Shaping a minibinder for a Roadblock/LAMTOR2 domain

A leucine on one of the target's helices meets side chains from all three helices of a 66-residue starting binder. The target is a Roadblock/LAMTOR2 domain-containing protein from unclassified Candidatus Methanoperedenaceae, and the sequence may be just one domain of it. Every structure and outcome here comes from a model's prediction, with nothing measured in the lab.

Target: MSTVTLKEKLENILNGLRASNRIEMAAIISRDGLIIATDSSQDHRKVKIRTFAALTATLNLSAETTIKRLSEKAPQSIIVETPERYLIIRRASSDTFVVTLTTAKEELNEVLQEVKEAAEEVKELI

Starting binder: NNIEAILWFIFDFDTGGDSKEEMVMFLKAFIRLLKQNKKETDDEKEIRSYEHLIAIFKELKKEVEN

Predicted complex (target, then binder):
């Protein structure tokens, strides 16, 4: 019986990210679209977050396939910036990603740095 | 194209407003997309990823239908 599980450590990473940003959705996912962790404010069983995870994994898989045909290494990040929101998919490991949808209240570069740091922490744990 | 549909759904789904019928239609469309993409690859790791994603979207569709 552990006082701090891997799941709890991953939740804490996402909670830290949410504390710094206006996160609408955040998750740590597998390459296959499975939710590994969500922040503590989200119910991972809800259709909304599960759909978000599956769609972001699909987007990443499509990008990987395309870039592989160009003989490039897999993308480190996929970033969609709109006036209202940022969608960020950041690789943590070969099979693990941090995915976020945030309100574009903060500067994009600030959000990107925080997501990068979260992904580096995830990499150290997985 | 495939990327446009994915982005539209991500941004639209989060803002809400879709009917049950519209949601089922989108989930069916993504299942078809993933099945087609699966046919176009012979990489076993990619095939397994497509199979898992298809299963996830099928489960989500069943839950929305209920």
């Amino acid at each position: 019986m552990s006082t701090v599980t891997l799941k709890e450590k991953l939740e804490n990473i996402l909670n830290g990210l949410r504390a710094s940003n206006r996160i609408e959705m955040a998750a740590i996912i597998s390459r296959d679209g499975l939710i590994i962790a969500t922040d503590s404010s989200q119910d991972h069983r809800k259709v909304k977050i599960r759909t978000f995870a599956a769609l972001t994994a699909t987007l990443n898989l499509s990008a990987e396939t395309t870039i592989k045909r160009l003989s490039e290494k897999a993308p480190q990040s996929i970033i969609v910036e709109t006036p209202e929101r940022y969608l960020i998919i950041r690789r943590a490991s070969s099979d693990t990603f941090v995915v976020t949808l945030t309100t574009a209240k903060e500067e994009l570069n600030e959000v990107l740095q925080e997501v990068k740091e979260a992904a580096e922490e995830v990499k150290e744990l997985i | 194209n495939n990327i446009e549909a994915i982005l539209w759904f991500i941004f639209d789904f989060d803002t809400g407003g879709d009917s049950k019928e519209e949601m089922v239609m989108f989930l069916k469309a993504f299942i078809r997309l993933l099945k087609q993409n699966k046919k176009e690859t012979d990489d076993e790791k990619e095939i397994r990823s497509y199979e898992h994603l298809i299963a996830i979207f099928k489960e989500l569709k069943k839950e929305v239908e209920n």

That leucine is the target's Leu55, part of a largely nonpolar surface edged with charges. Each mutant is compared with the working design, the best binder so far, and swaps always refer to the binder.

What does I10L do in the first helix? It is predicted to weaken binding. The binder's Ile10 rests against target Phe52, Leu55 and Leu87, while leucine finds no lasting contact, and binder Asp14 loses its salt bridge to target Lys48. Branching may matter in this setting, and isoleucine stays.

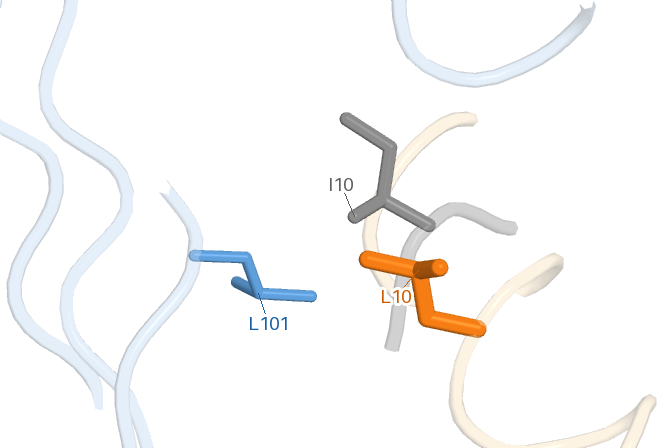
I10L near target Leu101, with the old binder laid onto the new pose; in close-ups the old side chain is gray, the new one orange and target residues blue. Only one of the repeated predictions is pictured each time, with dashes for its possible hydrogen bonds; only those that persist from model to model count as bonds in the text.

How does E63R fare near the end of the third helix? Predicted binding is much weaker. The binder's Glu63 forms a salt bridge with target Arg50, and the mutant cannot be placed reliably on the target. Turning an attraction into a repulsion is the likely cause.

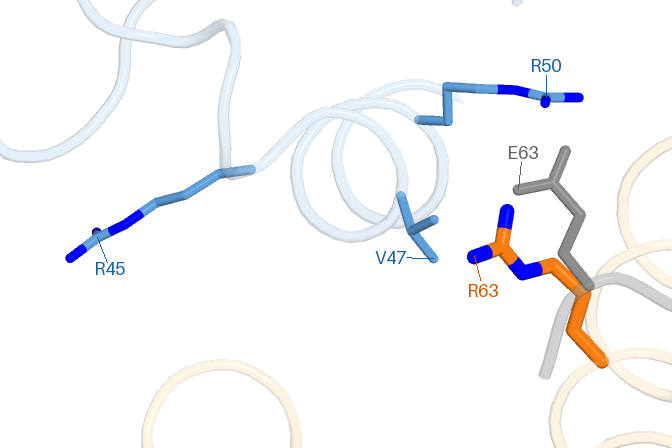
E63R with target Arg45, Val47 and Arg50.

What about S49Q, earlier in that helix? It is predicted to be harmless, with no real gain. Glutamine gives up serine's hydrogen bond to target Asp32, keeps touching Leu61 and reaches Arg31, while binder Leu53 loses some packing. The changes may cancel, and serine is retained.

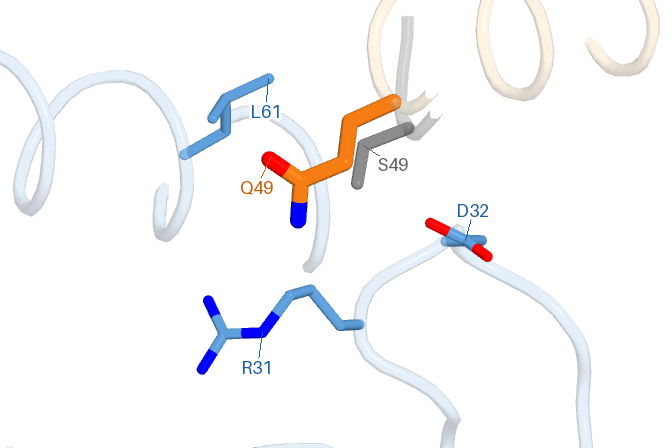
S49Q with target Arg31, Asp32 and Leu61.

And L60T, also in the third helix? This swap is predicted to be harmful. The binder's Leu60 lies against target Val47, Arg50 and Thr51, and with threonine no dependable binding arrangement emerges. A shorter, more polar side chain probably cannot cover that patch.

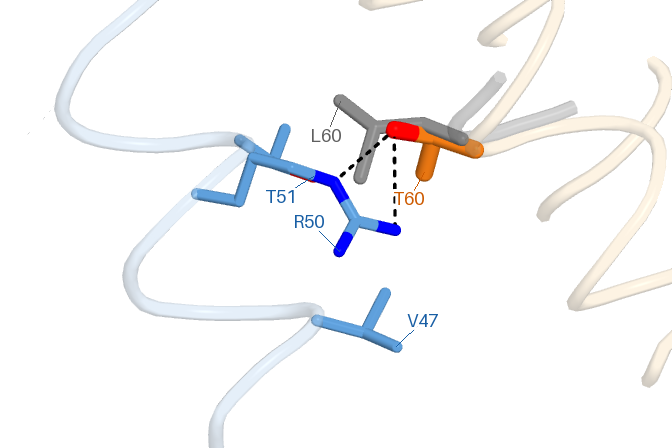
L60T with target Val47, Arg50 and Thr51.

What happens with F30L/Y50A? Predicted binding is about the same. Binder position 30 still meets target Leu55, but Ala50 only grazes target Leu61, where the tyrosine packed. New contacts, including binder Phe26 with target Leu55 and binder Glu46 with target Leu61, may compensate. The pair is not kept.

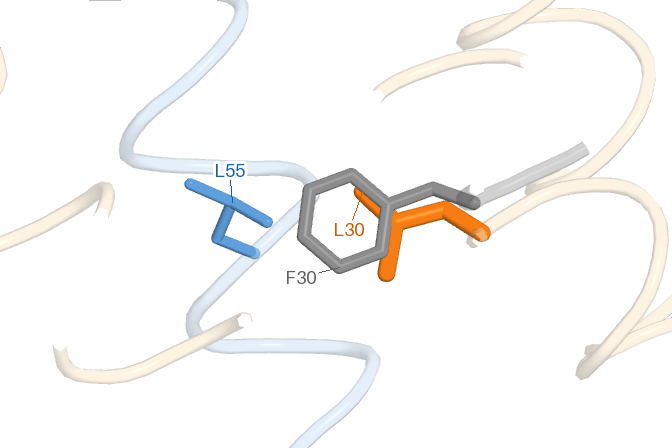
F30L with target Leu55.

How does L34N in the second helix turn out? It is predicted to strengthen binding. The binder's Leu34 hardly reaches target Thr58, whereas asparagine hydrogen-bonds to it. An amide suits a threonine hydroxyl, which plausibly outweighs losses elsewhere, including the bridge from binder Asp14 to target Lys48. L34N joins the working design.

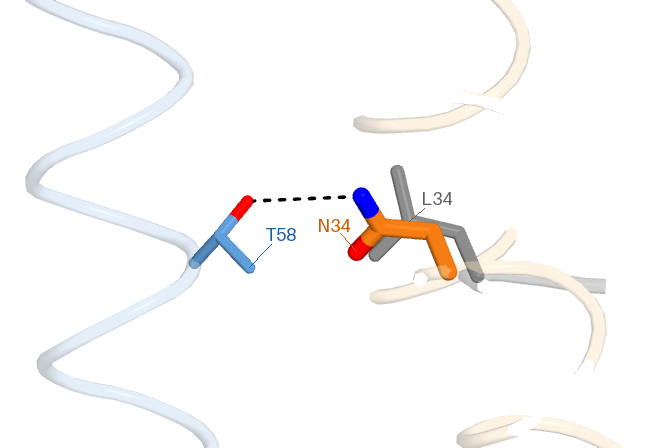
L34N with target Thr58.

What comes of D43Q/I56L? The pair is predicted to weaken binding sharply. Beforehand, the binder's loop residue Asp43 pairs with target Lys68 and its Ile56 sits on target Gly33; afterwards, the complex is too uncertain to read. Either the lost charge or the altered shape could be responsible.

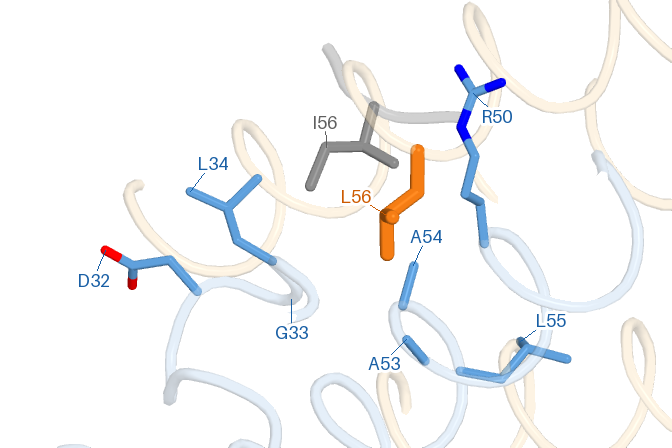
I56L with target Asp32, Gly33, Leu34, Arg50, Ala53, Ala54 and Leu55, the mutant laid onto the earlier design's pose.

What is the effect of L7A in the first helix? Predicted binding is weaker. The binder's Leu7 touches target Val80, and alanine holds no consistent contact. Binder Phe11 also loses target Val80, Thr82 and its backbone hydrogen bond to Arg85, suggesting that leucine helps seat this helix against the target's strands.

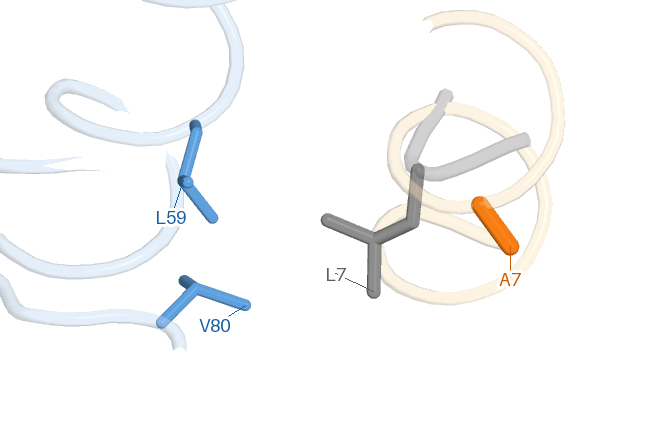
L7A with target Leu59 and Val80.

How does the third helix take L53Y? The swap is predicted to be very harmful. The binder's Leu53 nestles against target Asp32, Ala54 and Ala57, and the tyrosine mutant has no trustworthy placement. The ring is probably too large for a spot so close to the target's backbone.

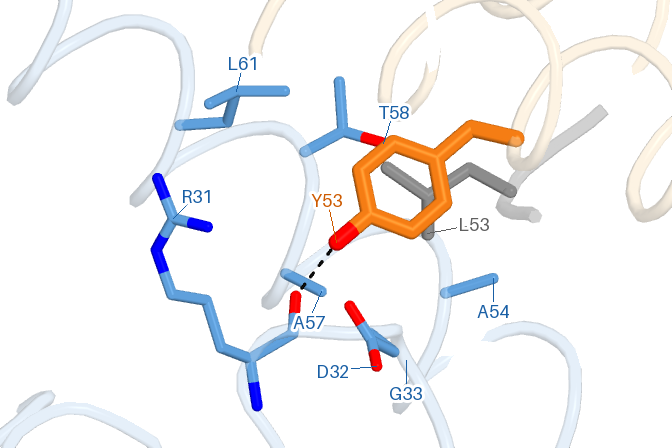
L53Y with target Arg31, Asp32, Gly33, Ala54, Ala57, Thr58 and Leu61.

And D14L/L53K? Predicted binding falls steeply, and no reliable complex forms. One swap removes the salt bridge from binder Asp14 to target Arg85, and the other puts a charge where binder Leu53 faced the target's alanines. Lysine may fit poorly there despite target Asp32 nearby, but the pair cannot separate the two effects.

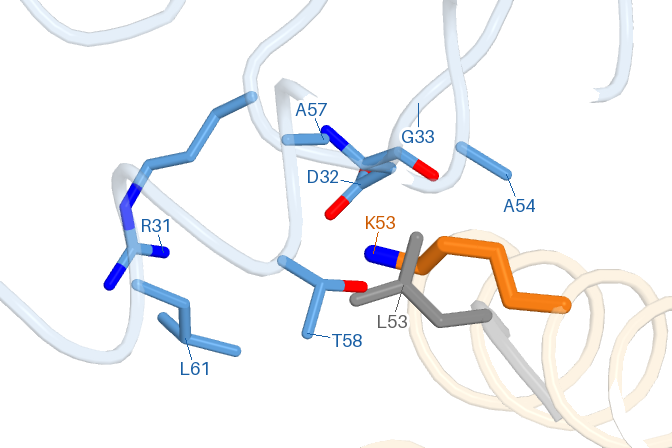
L53K with target Arg31, Asp32, Gly33, Ala54, Ala57, Thr58 and Leu61.

What does K45R do at the start of the third helix? It is predicted to be helpful. The binder's Lys45 only brushes target Arg31, while arginine lies against it and forms a salt bridge with target Asp95. Its flat, far-reaching tip apparently makes the neighboring positive charge tolerable. Binder Glu40 also gains a backbone hydrogen bond with target Arg69, and K45R is carried forward.

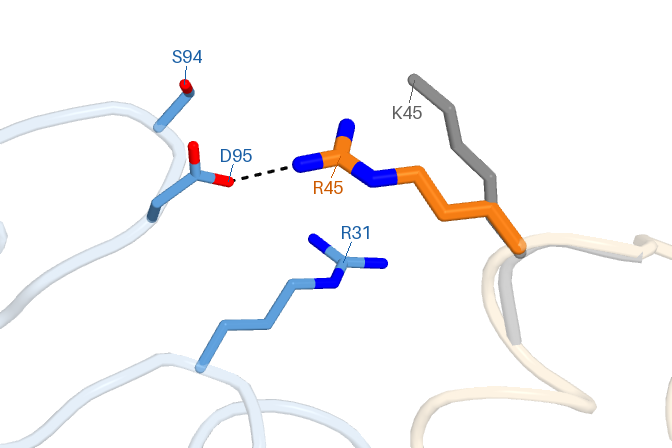
K45R with target Arg31, Ser94 and Asp95.

Where does I10L/L33Y lead? Predicted binding is stronger, and both swaps enter the working design. The binder's Tyr33 keeps leucine's contact with target Thr58 and adds a hydrogen bond to Ser62. Binder Leu10 now holds target Phe52 and Leu87, though not Leu55, which binder Phe26 picks up. Since I10L alone was unfavorable earlier, tyrosine is a tempting explanation, but it is never tested alone and the background has changed.

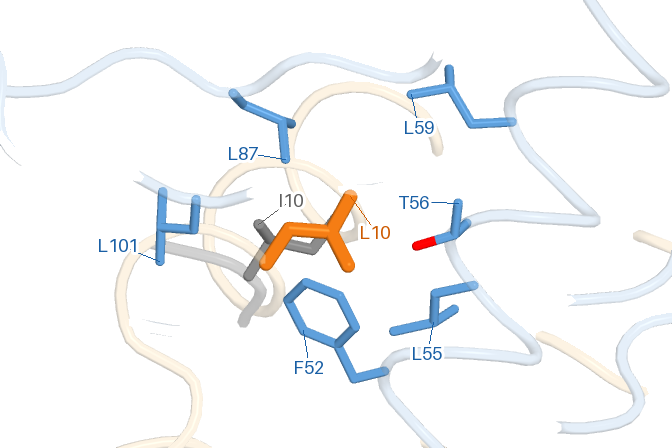
I10L with target Phe52, Leu55, Thr56, Leu59, Leu87 and Leu101.

What about F11I/H52S? Together they are predicted to weaken binding. The binder's Phe11 spreads over target Val80, Thr82, Arg85, Leu87 and Leu101, and isoleucine maintains none of this. Binder Ser52 still hydrogen-bonds to target Asp32, as histidine did, now through that residue's backbone. The missing ring looks the likelier cause, though neither swap is isolated.

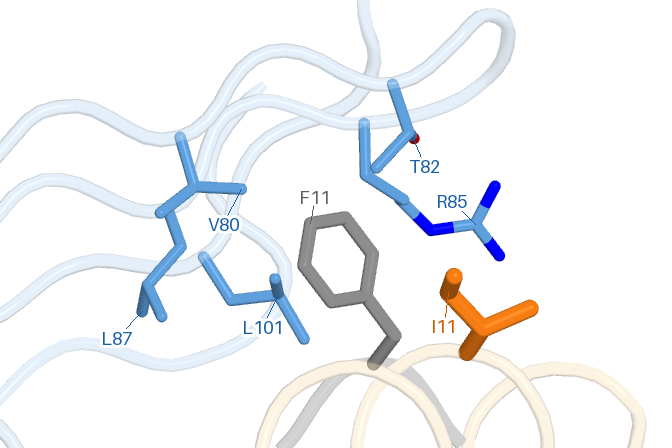
F11I with target Val80, Thr82, Arg85, Leu87 and Leu101.

How does F57L play out in the third helix? It is predicted to weaken binding greatly. The binder's Phe57 covers target Ala54 and Leu55, but leucine reaches only Ala54. Binder Phe9 and Met23 also lose target Phe52 and Thr51, respectively, so the ring may support packing across the center of the interface.

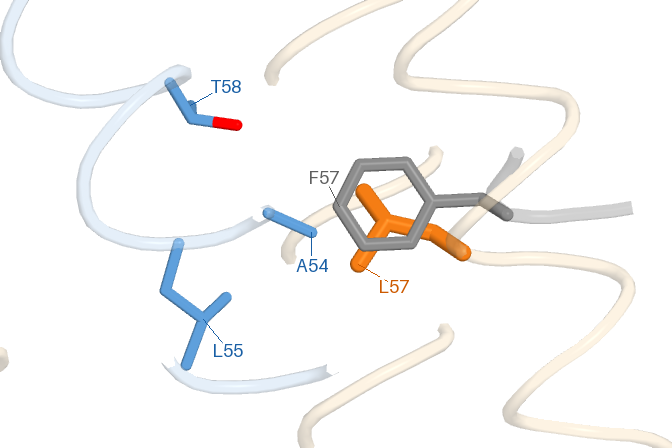
F57L with target Ala54, Leu55 and Thr58.

What does D14L do alone, in the loop after the first helix? Predicted binding is far weaker. The binder's Asp14 by now scarcely meets target Lys48, while leucine packs against Met25, Lys48, Phe52 and Leu101 and makes a backbone hydrogen bond to Lys48. Those gains do not explain the result. Perhaps leucine pulls the first helix out of place, since binder Ile3 and Phe9 lose packing and Phe11 loses its hydrogen bond to target Arg85.

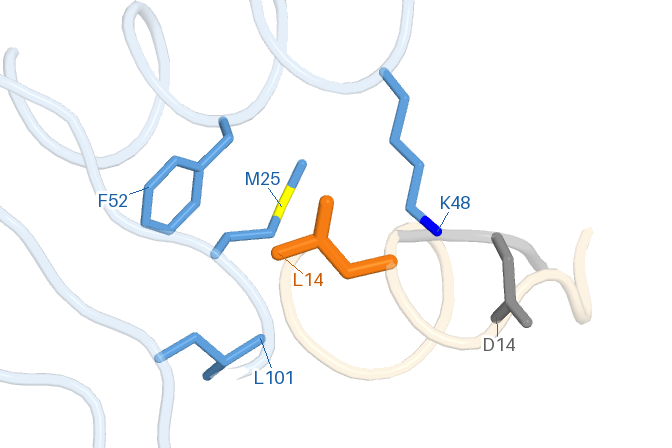
D14L with target Met25, Lys48, Phe52 and Leu101.

And N2L, at the start of the first helix? It is predicted to be harmful. The binder's Asn2 has no regular partner, and leucine finds target Leu59. However, binder Phe9 leaves target Phe52, and binder Phe11 leaves target Val80 and Leu87. A contact at the edge seems to cost better ones further in.

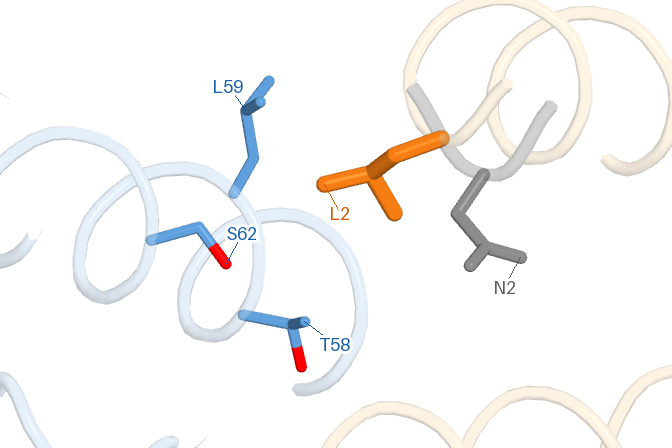
N2L with target Thr58, Leu59 and Ser62, the old binder laid onto the new pose.

The best design overall carries I10L/L33Y/N34 in place of the original residues, along with Arg45; in full, its swaps are I10L/L33Y/L34N/K45R. Its predicted binding is much stronger than the starting binder's, and its interface is modelled with confidence.

Final binder: NNIEAILWFLFDFDTGGDSKEEMVMFLKAFIRYNKQNKKETDDEREIRSYEHLIAIFKELKKEVEN

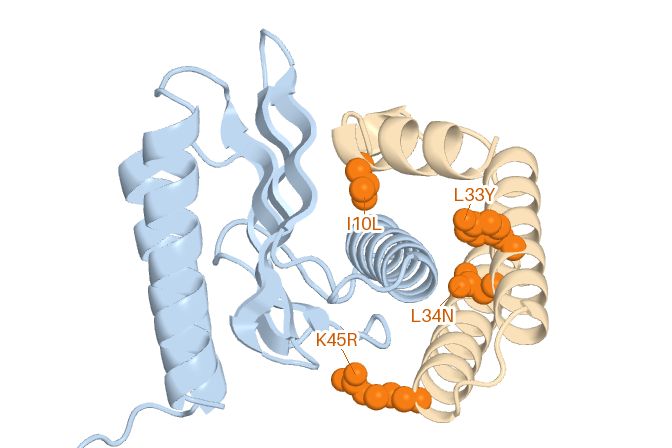
The final complex, with the target pale blue, the binder pale orange and side chains that differ from the start as orange spheres.

The predictions favor a nonpolar center with well-fitted shapes. On the binder, that means aromatic Phe57 over target Ala54 and Leu55, Leu53 against the target's alanines, and Leu60 beside target Val47 and Thr51. Along the target's strands, they favor Leu7 and probably the ring of Phe11, with leucine or isoleucine at binder position 10 depending on its surroundings.

Around that center, they favor matched polar partners: binder Asn34 for target Thr58, binder Arg45 for target Asp95, binder Glu63 for target Arg50 and, less certainly, binder Tyr33 for target Ser62. They argue against a positive charge at binder position 63, a bulky ring at 53, and smaller side chains at 7, 57 or 60. They also discourage leucine at 2 or 14, where new contacts come with losses elsewhere along the first helix.